Scientist: What surface does this minibinder cover on its target, a PRC domain containing protein from Streptomyces?

The target sequence is MWTAPEQLDGPLGDDVIGYDVQAPDGSVGPVVRLSPVPGFDHLVIDAGVWKFGRSVVVPAGMVTAVEHGERVIKVRCTREEIKDAPRFERDQDTGDLFYLRRLGAHYESLTAAAG

The starting binder is SLKLKYAGYEAFIAEIVDVFTLVDKFRQGDPKAKITIKELIKRIEDMIKLLEVVIKEIEKNVKEKLDEIVIRVLKNSKKQLEDIKKELEAKLNN

Predicted complex (target, then binder):
Amino acid sequence: MWTAPEQLDGPLGDDVIGYDVQAPDGSVGPVVRLSPVPGFDHLVIDAGVWKFGRSVVVPAGMVTAVEHGERVIKVRCTREEIKDAPRFERDQDTGDLFYLRRLGAHYESLTAAAG
Amino acid sequence: SLKLKYAGYEAFIAEIVDVFTLVDKFRQGDPKAKITIKELIKRIEDMIKLLEVVIKEIEKNVKEKLDEIVIRVLKNSKKQLEDIKKELEAKLNN
Repeated sequence: MWTAPEQLDGPLGDDVIGYDVQAPDGSVGPVVRLSPVPGFDHLVIDAGVWKFGRSVVVPAGMVTAVEHGERVIKVRCTREEIKDAPRFERDQDTGDLFYLRRLGAHYESLTAAAG
Repeated sequence: SLKLKYAGYEAFIAEIVDVFTLVDKFRQGDPKAKITIKELIKRIEDMIKLLEVVIKEIEKNVKEKLDEIVIRVLKNSKKQLEDIKKELEAKLNN
């Protein structure tokens, strides 16, 4: 769930910084940072419009499409699922394995609950 | 190759994650942890020592962005484990 799907045109590059992340239930916000931590590849997204100025973190394996012409990244997780994920605090390092492990458990629990 | 380097980093990071998982289970009283506070401190100390060695080895031969990202992750992990160790040691001594 952390590794981007193989059907994408290779790994996500820095050219997607600024792209709008779109969930099935609406826009999440623009990509602020990519963090290719081995085993924990993820996107950091500015969700300030609906999370009161907070950034959110989404595992790269949630990406379903990258549309360069429209500058959009589509993800399979919903805004509601992102809302319920462990909070990413402003001063946290995106290389924080303690946080990333807990984030992974959240998204894994959603897969088990849906099944 | 870069693919092999990534896999090696991923494997080591997984070992660190295992220690963090054990810390969480201990703090929550999870019976699956089955570890004493002294044993947990020892496990954390061993990982801190290993992190010190690995960070220095990577820093000697930084060739690409992946190396820099991993160094930052490992340093952050070491700091967090040092803080956790202090908390556990204070609890043990009080």

Colleague: Its first and third helices cover a proline-containing loop and a neighbouring helical patch, where hydrophobic side chains lie among charged ones. All structures and binding changes here are computed, and none is confirmed by measurement. Each round mutates the parent sequence, meaning the best binder so far.

Scientist: In the binder's first helix, can the Tyr6 to Arg variant out-bind the parent sequence?

Colleague: Yes, it is predicted to, and Arg6 is carried forward. Tyrosine hydrogen-bonds to the target's Asp41 and Gly39 backbone. Arginine instead forms a salt bridge with Asp41 and bonds to the Pro36 backbone, still resting against Pro38. A positive charge seems to suit this acidic spot.

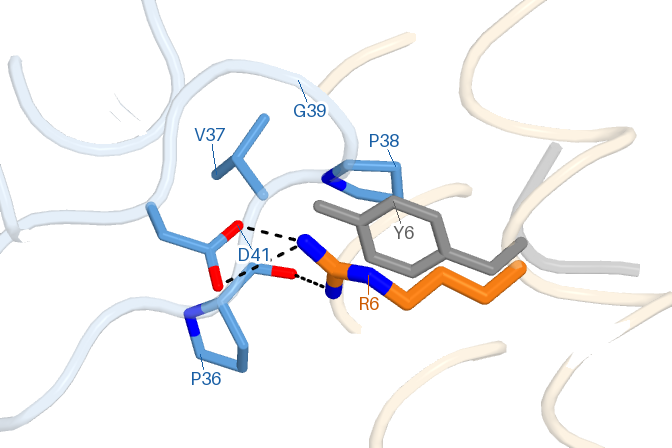
Tyr6 to Arg near target Pro36, Pro38 and Asp41, with the old side chain gray, the new one orange and target residues blue. These views use one predicted model apiece and draw its polar contacts as dashes; a bond that most other predictions lack is treated as absent in the text.

Scientist: Would Arg6 to Lys disrupt binding?

Colleague: Yes, predicted binding suffers, so arginine stays. Lysine keeps the contacts with target Pro38 and Asp41 but loses the Pro36 backbone bond. Arginine's broad guanidinium group probably serves two partners more easily.

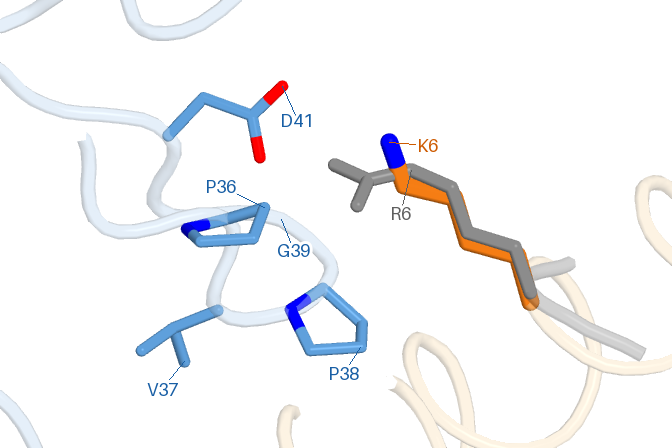
Arg6 to Lys near target Pro36, Pro38 and Asp41.

Scientist: Does Glu10 to Trp, one turn along, make the binder stickier?

Colleague: No, it is modelled as less sticky. Both side chains lie against target Pro38 and Gly39, so the contacts don't explain the drop.

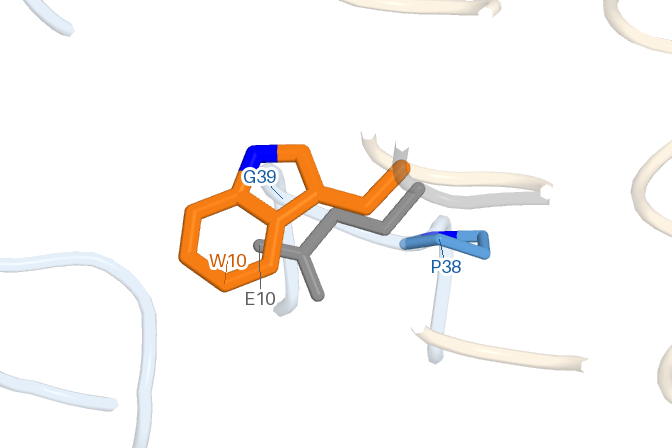
Glu10 to Trp beside target Pro38 and Gly39.

Scientist: Will Ser77 to Phe, in the third helix, let the binder engage more strongly?

Colleague: No, less strongly, by prediction. Serine only grazes target Leu97, while phenylalanine presses against it and Gly95. Some contacts form elsewhere, but the binder's Ile13 and Ile16 lose Leu97, and its Val17 loses target Arg101. The ring may crowd out the first helix.

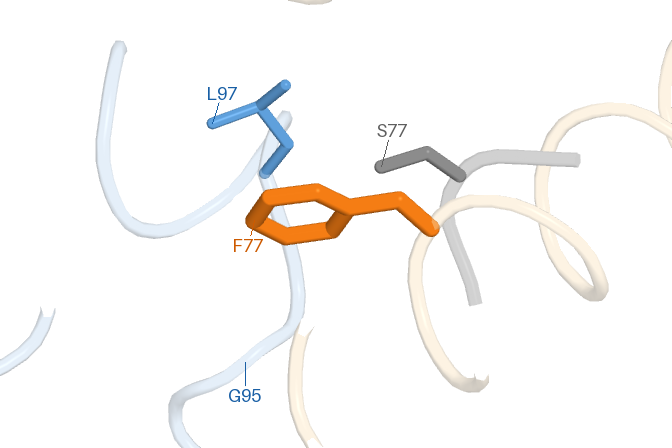
Ser77 to Phe beside target Gly95 and Leu97.

Scientist: Is Ile84 to Leu, farther along that helix, harmful or helpful?

Colleague: Neither, apparently: predicted binding is about level, and isoleucine stays. It only brushes target Phe98, and leucine makes no lasting contact, so little seems to be at stake.

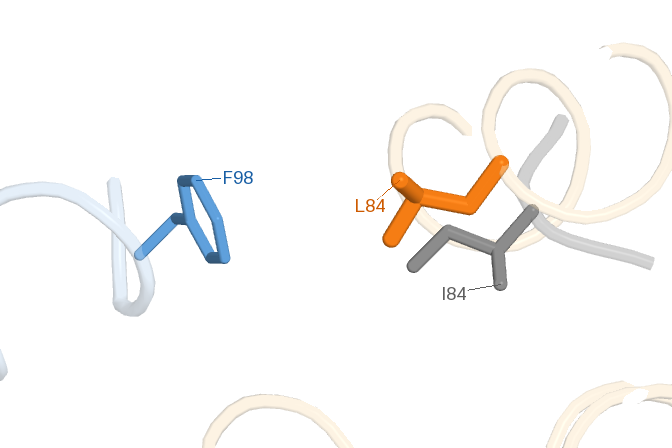
Ile84 to Leu near target Phe98.

Scientist: Can a first-helix variant with Val17 to Ala and Phe20 to Met out-bind the parent sequence?

Colleague: Yes, in the predictions it can, and both mutations are kept. Ala17 gives up target Phe40 but still touches Arg101. Met20 retains phenylalanine's contacts with target Leu97 and Phe98 and adds Arg101, which also gains a hydrogen bond from binder Thr21. Slimmer side chains may let the helix settle better, though neither mutation can take sole credit.

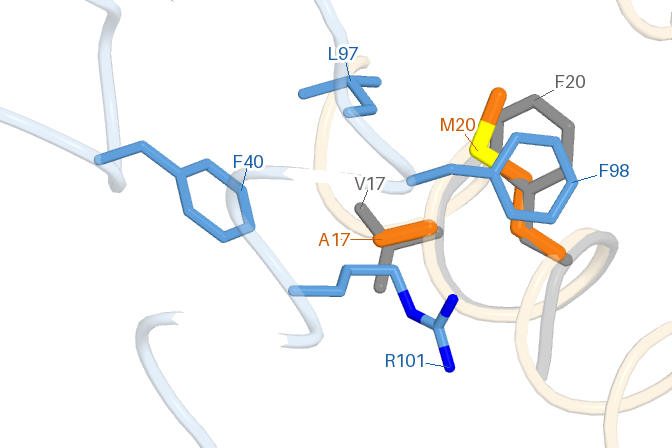
Val17 to Ala and Phe20 to Met near target Phe40, Leu97, Phe98 and Arg101.

Scientist: Would Thr21 to Trp disrupt binding?

Colleague: Yes, computed binding weakens. Tryptophan leans on target Arg101 in place of the hydrogen bond. Binder Ala17 and Met20 both lose Arg101, with Ala17 meeting target Phe40 instead. The bulky ring probably unsettles its neighbours.

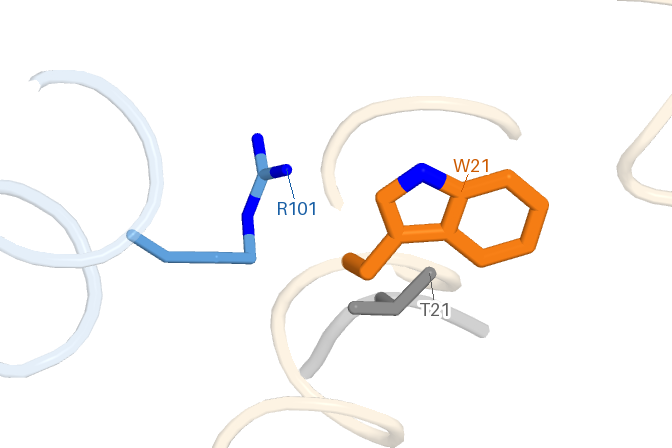
Thr21 to Trp beside target Arg101.

Scientist: Does Met20 to Trp make the binder stickier?

Colleague: No, it is predicted to be far less sticky. Tryptophan keeps target Phe98 and Arg101 but loses Leu97. Binder Asp24 and Gln80 also come away from Phe98, and Ala17 from Arg101. This site accommodates methionine or phenylalanine, but a double ring appears too large.

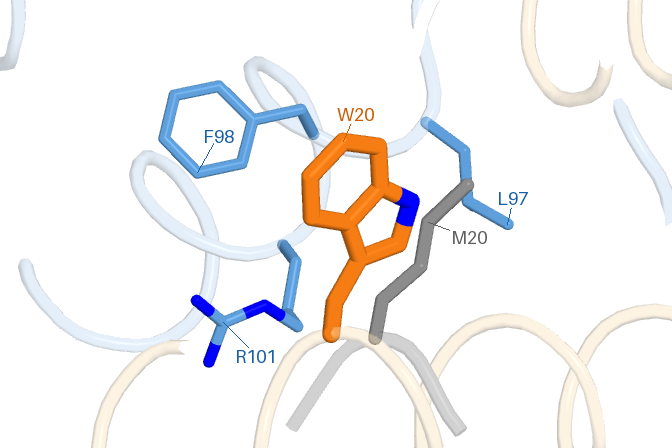
Met20 to Trp among target Leu97, Phe98 and Arg101.

Scientist: Will Asp24 to Gln, a turn farther on, strengthen engagement?

Colleague: No, the binder is expected to engage less strongly. The salt bridge with target Arg101 becomes a hydrogen bond, the Phe98 contact goes, and binder Met20 loses Arg101. A negative charge likely helps hold that arginine in place.

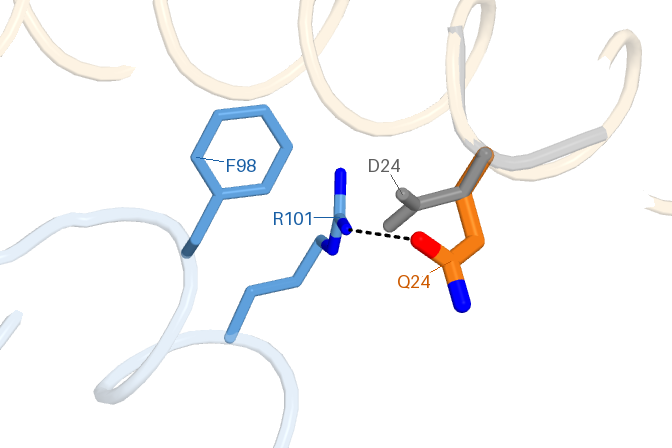
Asp24 to Gln near target Phe98 and Arg101.

Scientist: Is Leu66 to Lys with Ile84 to Leu, both in the third helix, harmful or helpful?

Colleague: Very harmful, the predictions suggest. Lys66 still meets target Pro38, but Leu84 loses the Phe98 contact that isoleucine makes in this parent sequence. The binder shifts, gaining some contacts while its Arg6 loses target Pro36, Pro38 and Asp41. Since Leu84 alone is neutral in an earlier background, I suspect the charge beside the nonpolar proline.

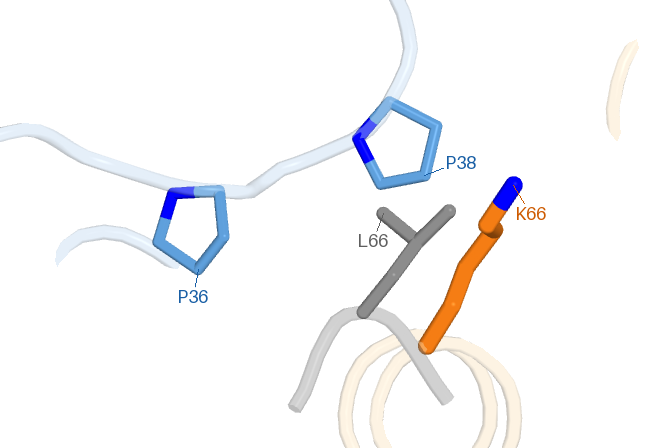
Leu66 to Lys near target Pro36 and Pro38.

Scientist: In the same helix, can Gln80 to Arg out-bind the parent sequence?

Colleague: Yes, as modelled it can, and Arg80 is carried forward. A hydrogen bond to target Asp96 becomes a salt bridge, and the Phe98 contact remains. Binder Asn76 also bonds to Asp96, although Ala17 slips off target Arg101. Charge pairing plausibly explains the gain.

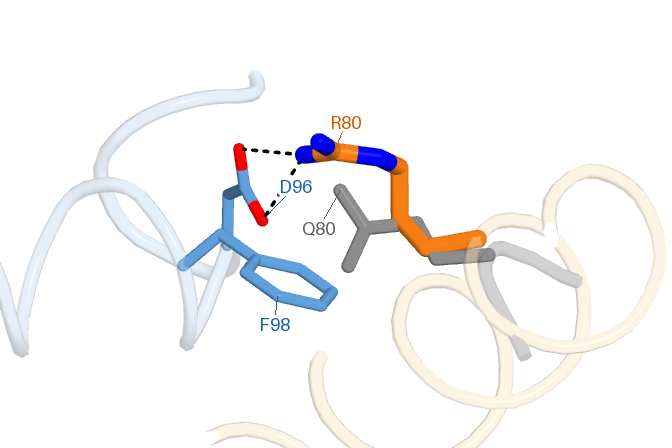
Gln80 to Arg beside target Asp96 and Phe98.

Scientist: Would Met20 to Arg with Arg72 to His disrupt binding?

Colleague: Yes, severely, by prediction. In the parent sequence, Met20 nestles against target Leu97, Phe98 and Arg101, while Arg72, in the binder's third helix, hydrogen-bonds to target Thr94. The variant cannot be placed reliably. Another positive charge near Arg101 could be unfavorable, but either mutation may contribute.

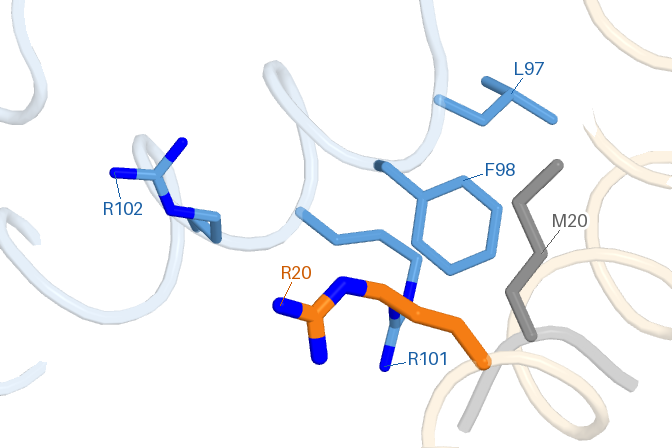
Met20 to Arg, with the variant laid onto the earlier design's pose, near target Leu97, Phe98, Arg101 and Arg102.

Scientist: Does Ile69 to Thr, in the third helix, make the binder stickier?

Colleague: No, less sticky in the model. Threonine still touches target Pro36 and Val37, but binder Asn76 loses its hydrogen bonds to target Gly95 and Asp96. A smaller, polar side chain may support the helix less well on this nonpolar surface.

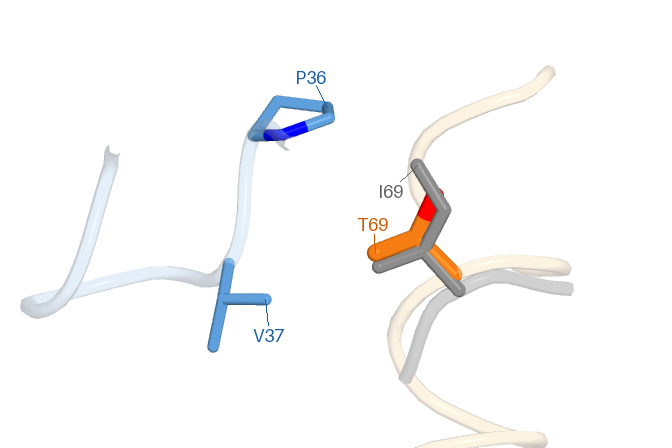
Ile69 to Thr beside target Pro36 and Val37.

Scientist: Will Met20 to Asn let the binder engage more strongly?

Colleague: No, predicted engagement is far weaker, with no dependable arrangement to inspect. Short, polar asparagine presumably cannot replace methionine against target Leu97 and Phe98.

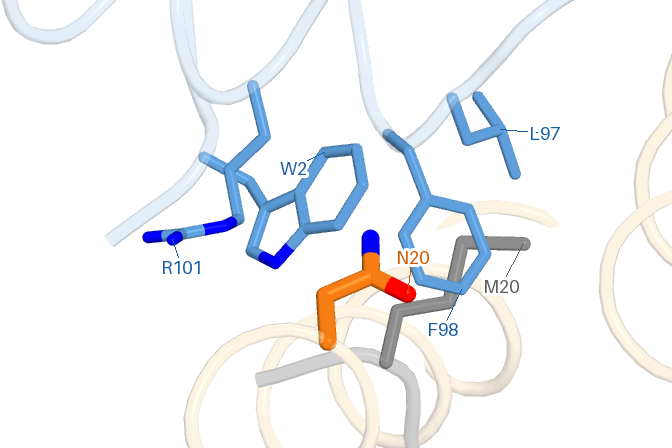
Met20 to Asn near target Trp2, Leu97, Phe98 and Arg101.

Scientist: Is Arg72 to Tyr with Arg80 to Phe harmful or helpful?

Colleague: Very harmful to computed binding, and the binder's placement becomes uncertain. The arginines bond to target Thr94 and Asp96, respectively. Phenylalanine cannot form the Asp96 salt bridge, which may matter, but this round doesn't separate the mutations.

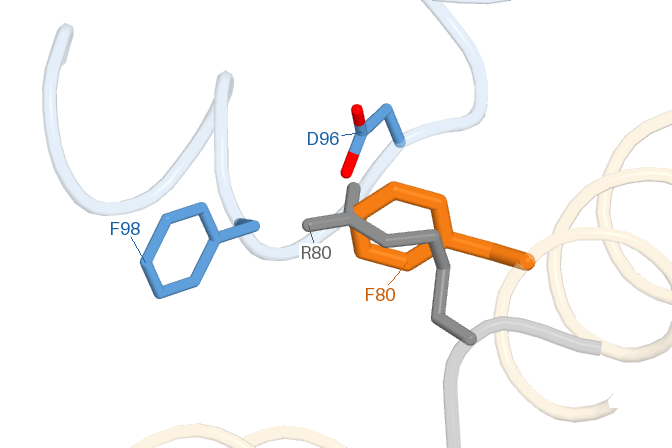
Arg80 to Phe near target Asp96 and Phe98.

Scientist: Can Thr21 to Asp with Leu50 to Glu out-bind the parent sequence?

Colleague: No, the prediction is a tie, so neither is kept. Asp21 turns the hydrogen bond with target Arg101 into a salt bridge, while position 50, in the second helix, makes no stable target contact either way. The contacts don't explain why the new charge pair brings no gain.

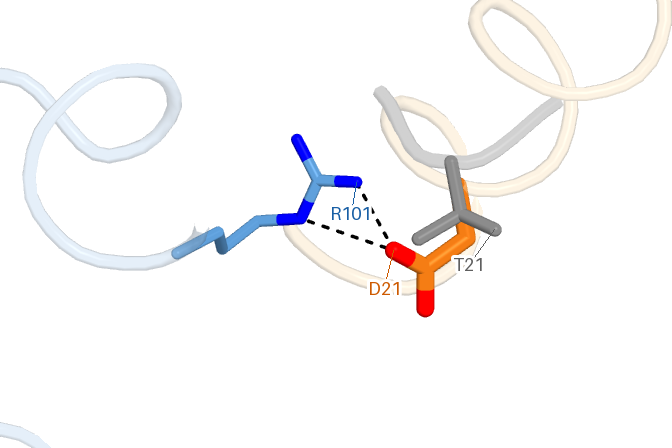
Thr21 to Asp beside target Arg101.

Scientist: Would Ala17 to Val with Thr21 to Glu disrupt binding?

Colleague: No, predicted binding looks undisturbed, and the parent sequence stands. Alanine only skims target Arg101, whereas valine sits against it and Phe40. Glu21 loses threonine's hydrogen bond and hardly meets Arg101. The effects may cancel, or both may be small.

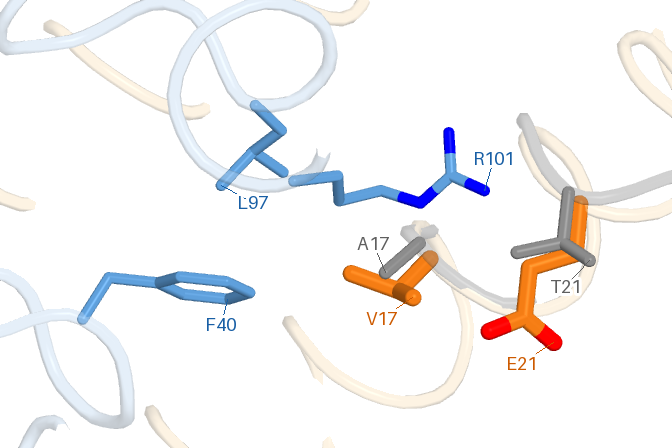
Ala17 to Val and Thr21 to Glu near target Phe40, Leu97 and Arg101.

Scientist: Which design comes out best overall?

Colleague: The one carrying Tyr6 to Arg, Val17 to Ala, Phe20 to Met and Gln80 to Arg. It is predicted to bind far better than the start, with a confidently modelled interface.

Its sequence is SLKLKRAGYEAFIAEIADVMTLVDKFRQGDPKAKITIKELIKRIEDMIKLLEVVIKEIEKNVKEKLDEIVIRVLKNSKKRLEDIKKELEAKLNN

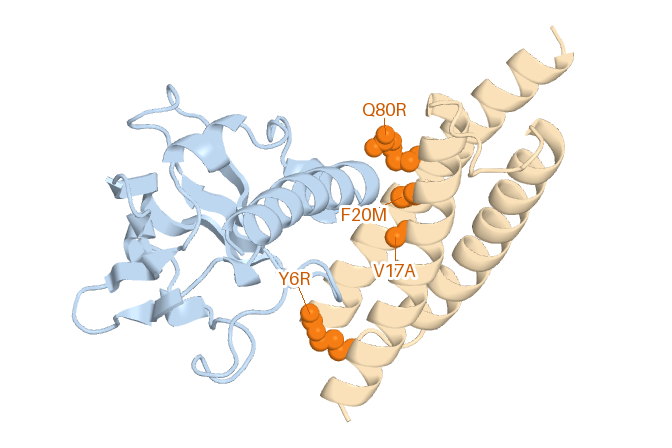
The whole final complex, with the target pale blue, the binder pale orange and side chains that differ from the start as orange spheres.

Scientist: So what does this target want from a binder?

Colleague: The predictions favor a hydrophobic centre bordered by matched charges. Binder Tyr9, Ile13, Leu66, Ile69 and Val70 cover the target's Pro36 to Phe40 stretch, while binder Ile13, Ile16, Met20 and Val73 surround target Leu97. Of these, only positions 20 and 69 are probed alone: 20 favors a moderately sized hydrophobic side chain, and 69 prefers isoleucine to threonine.

Around that centre, they favor binder Arg6 facing target Asp41, Arg80 facing target Asp96, and Asp24 facing target Arg101. Binder positions 17 and 21 allow some latitude, at least in paired mutations. They argue against tryptophan at 10, 20 or 21, phenylalanine at 77, polar side chains at 20 and, less certainly, a positive charge at 66.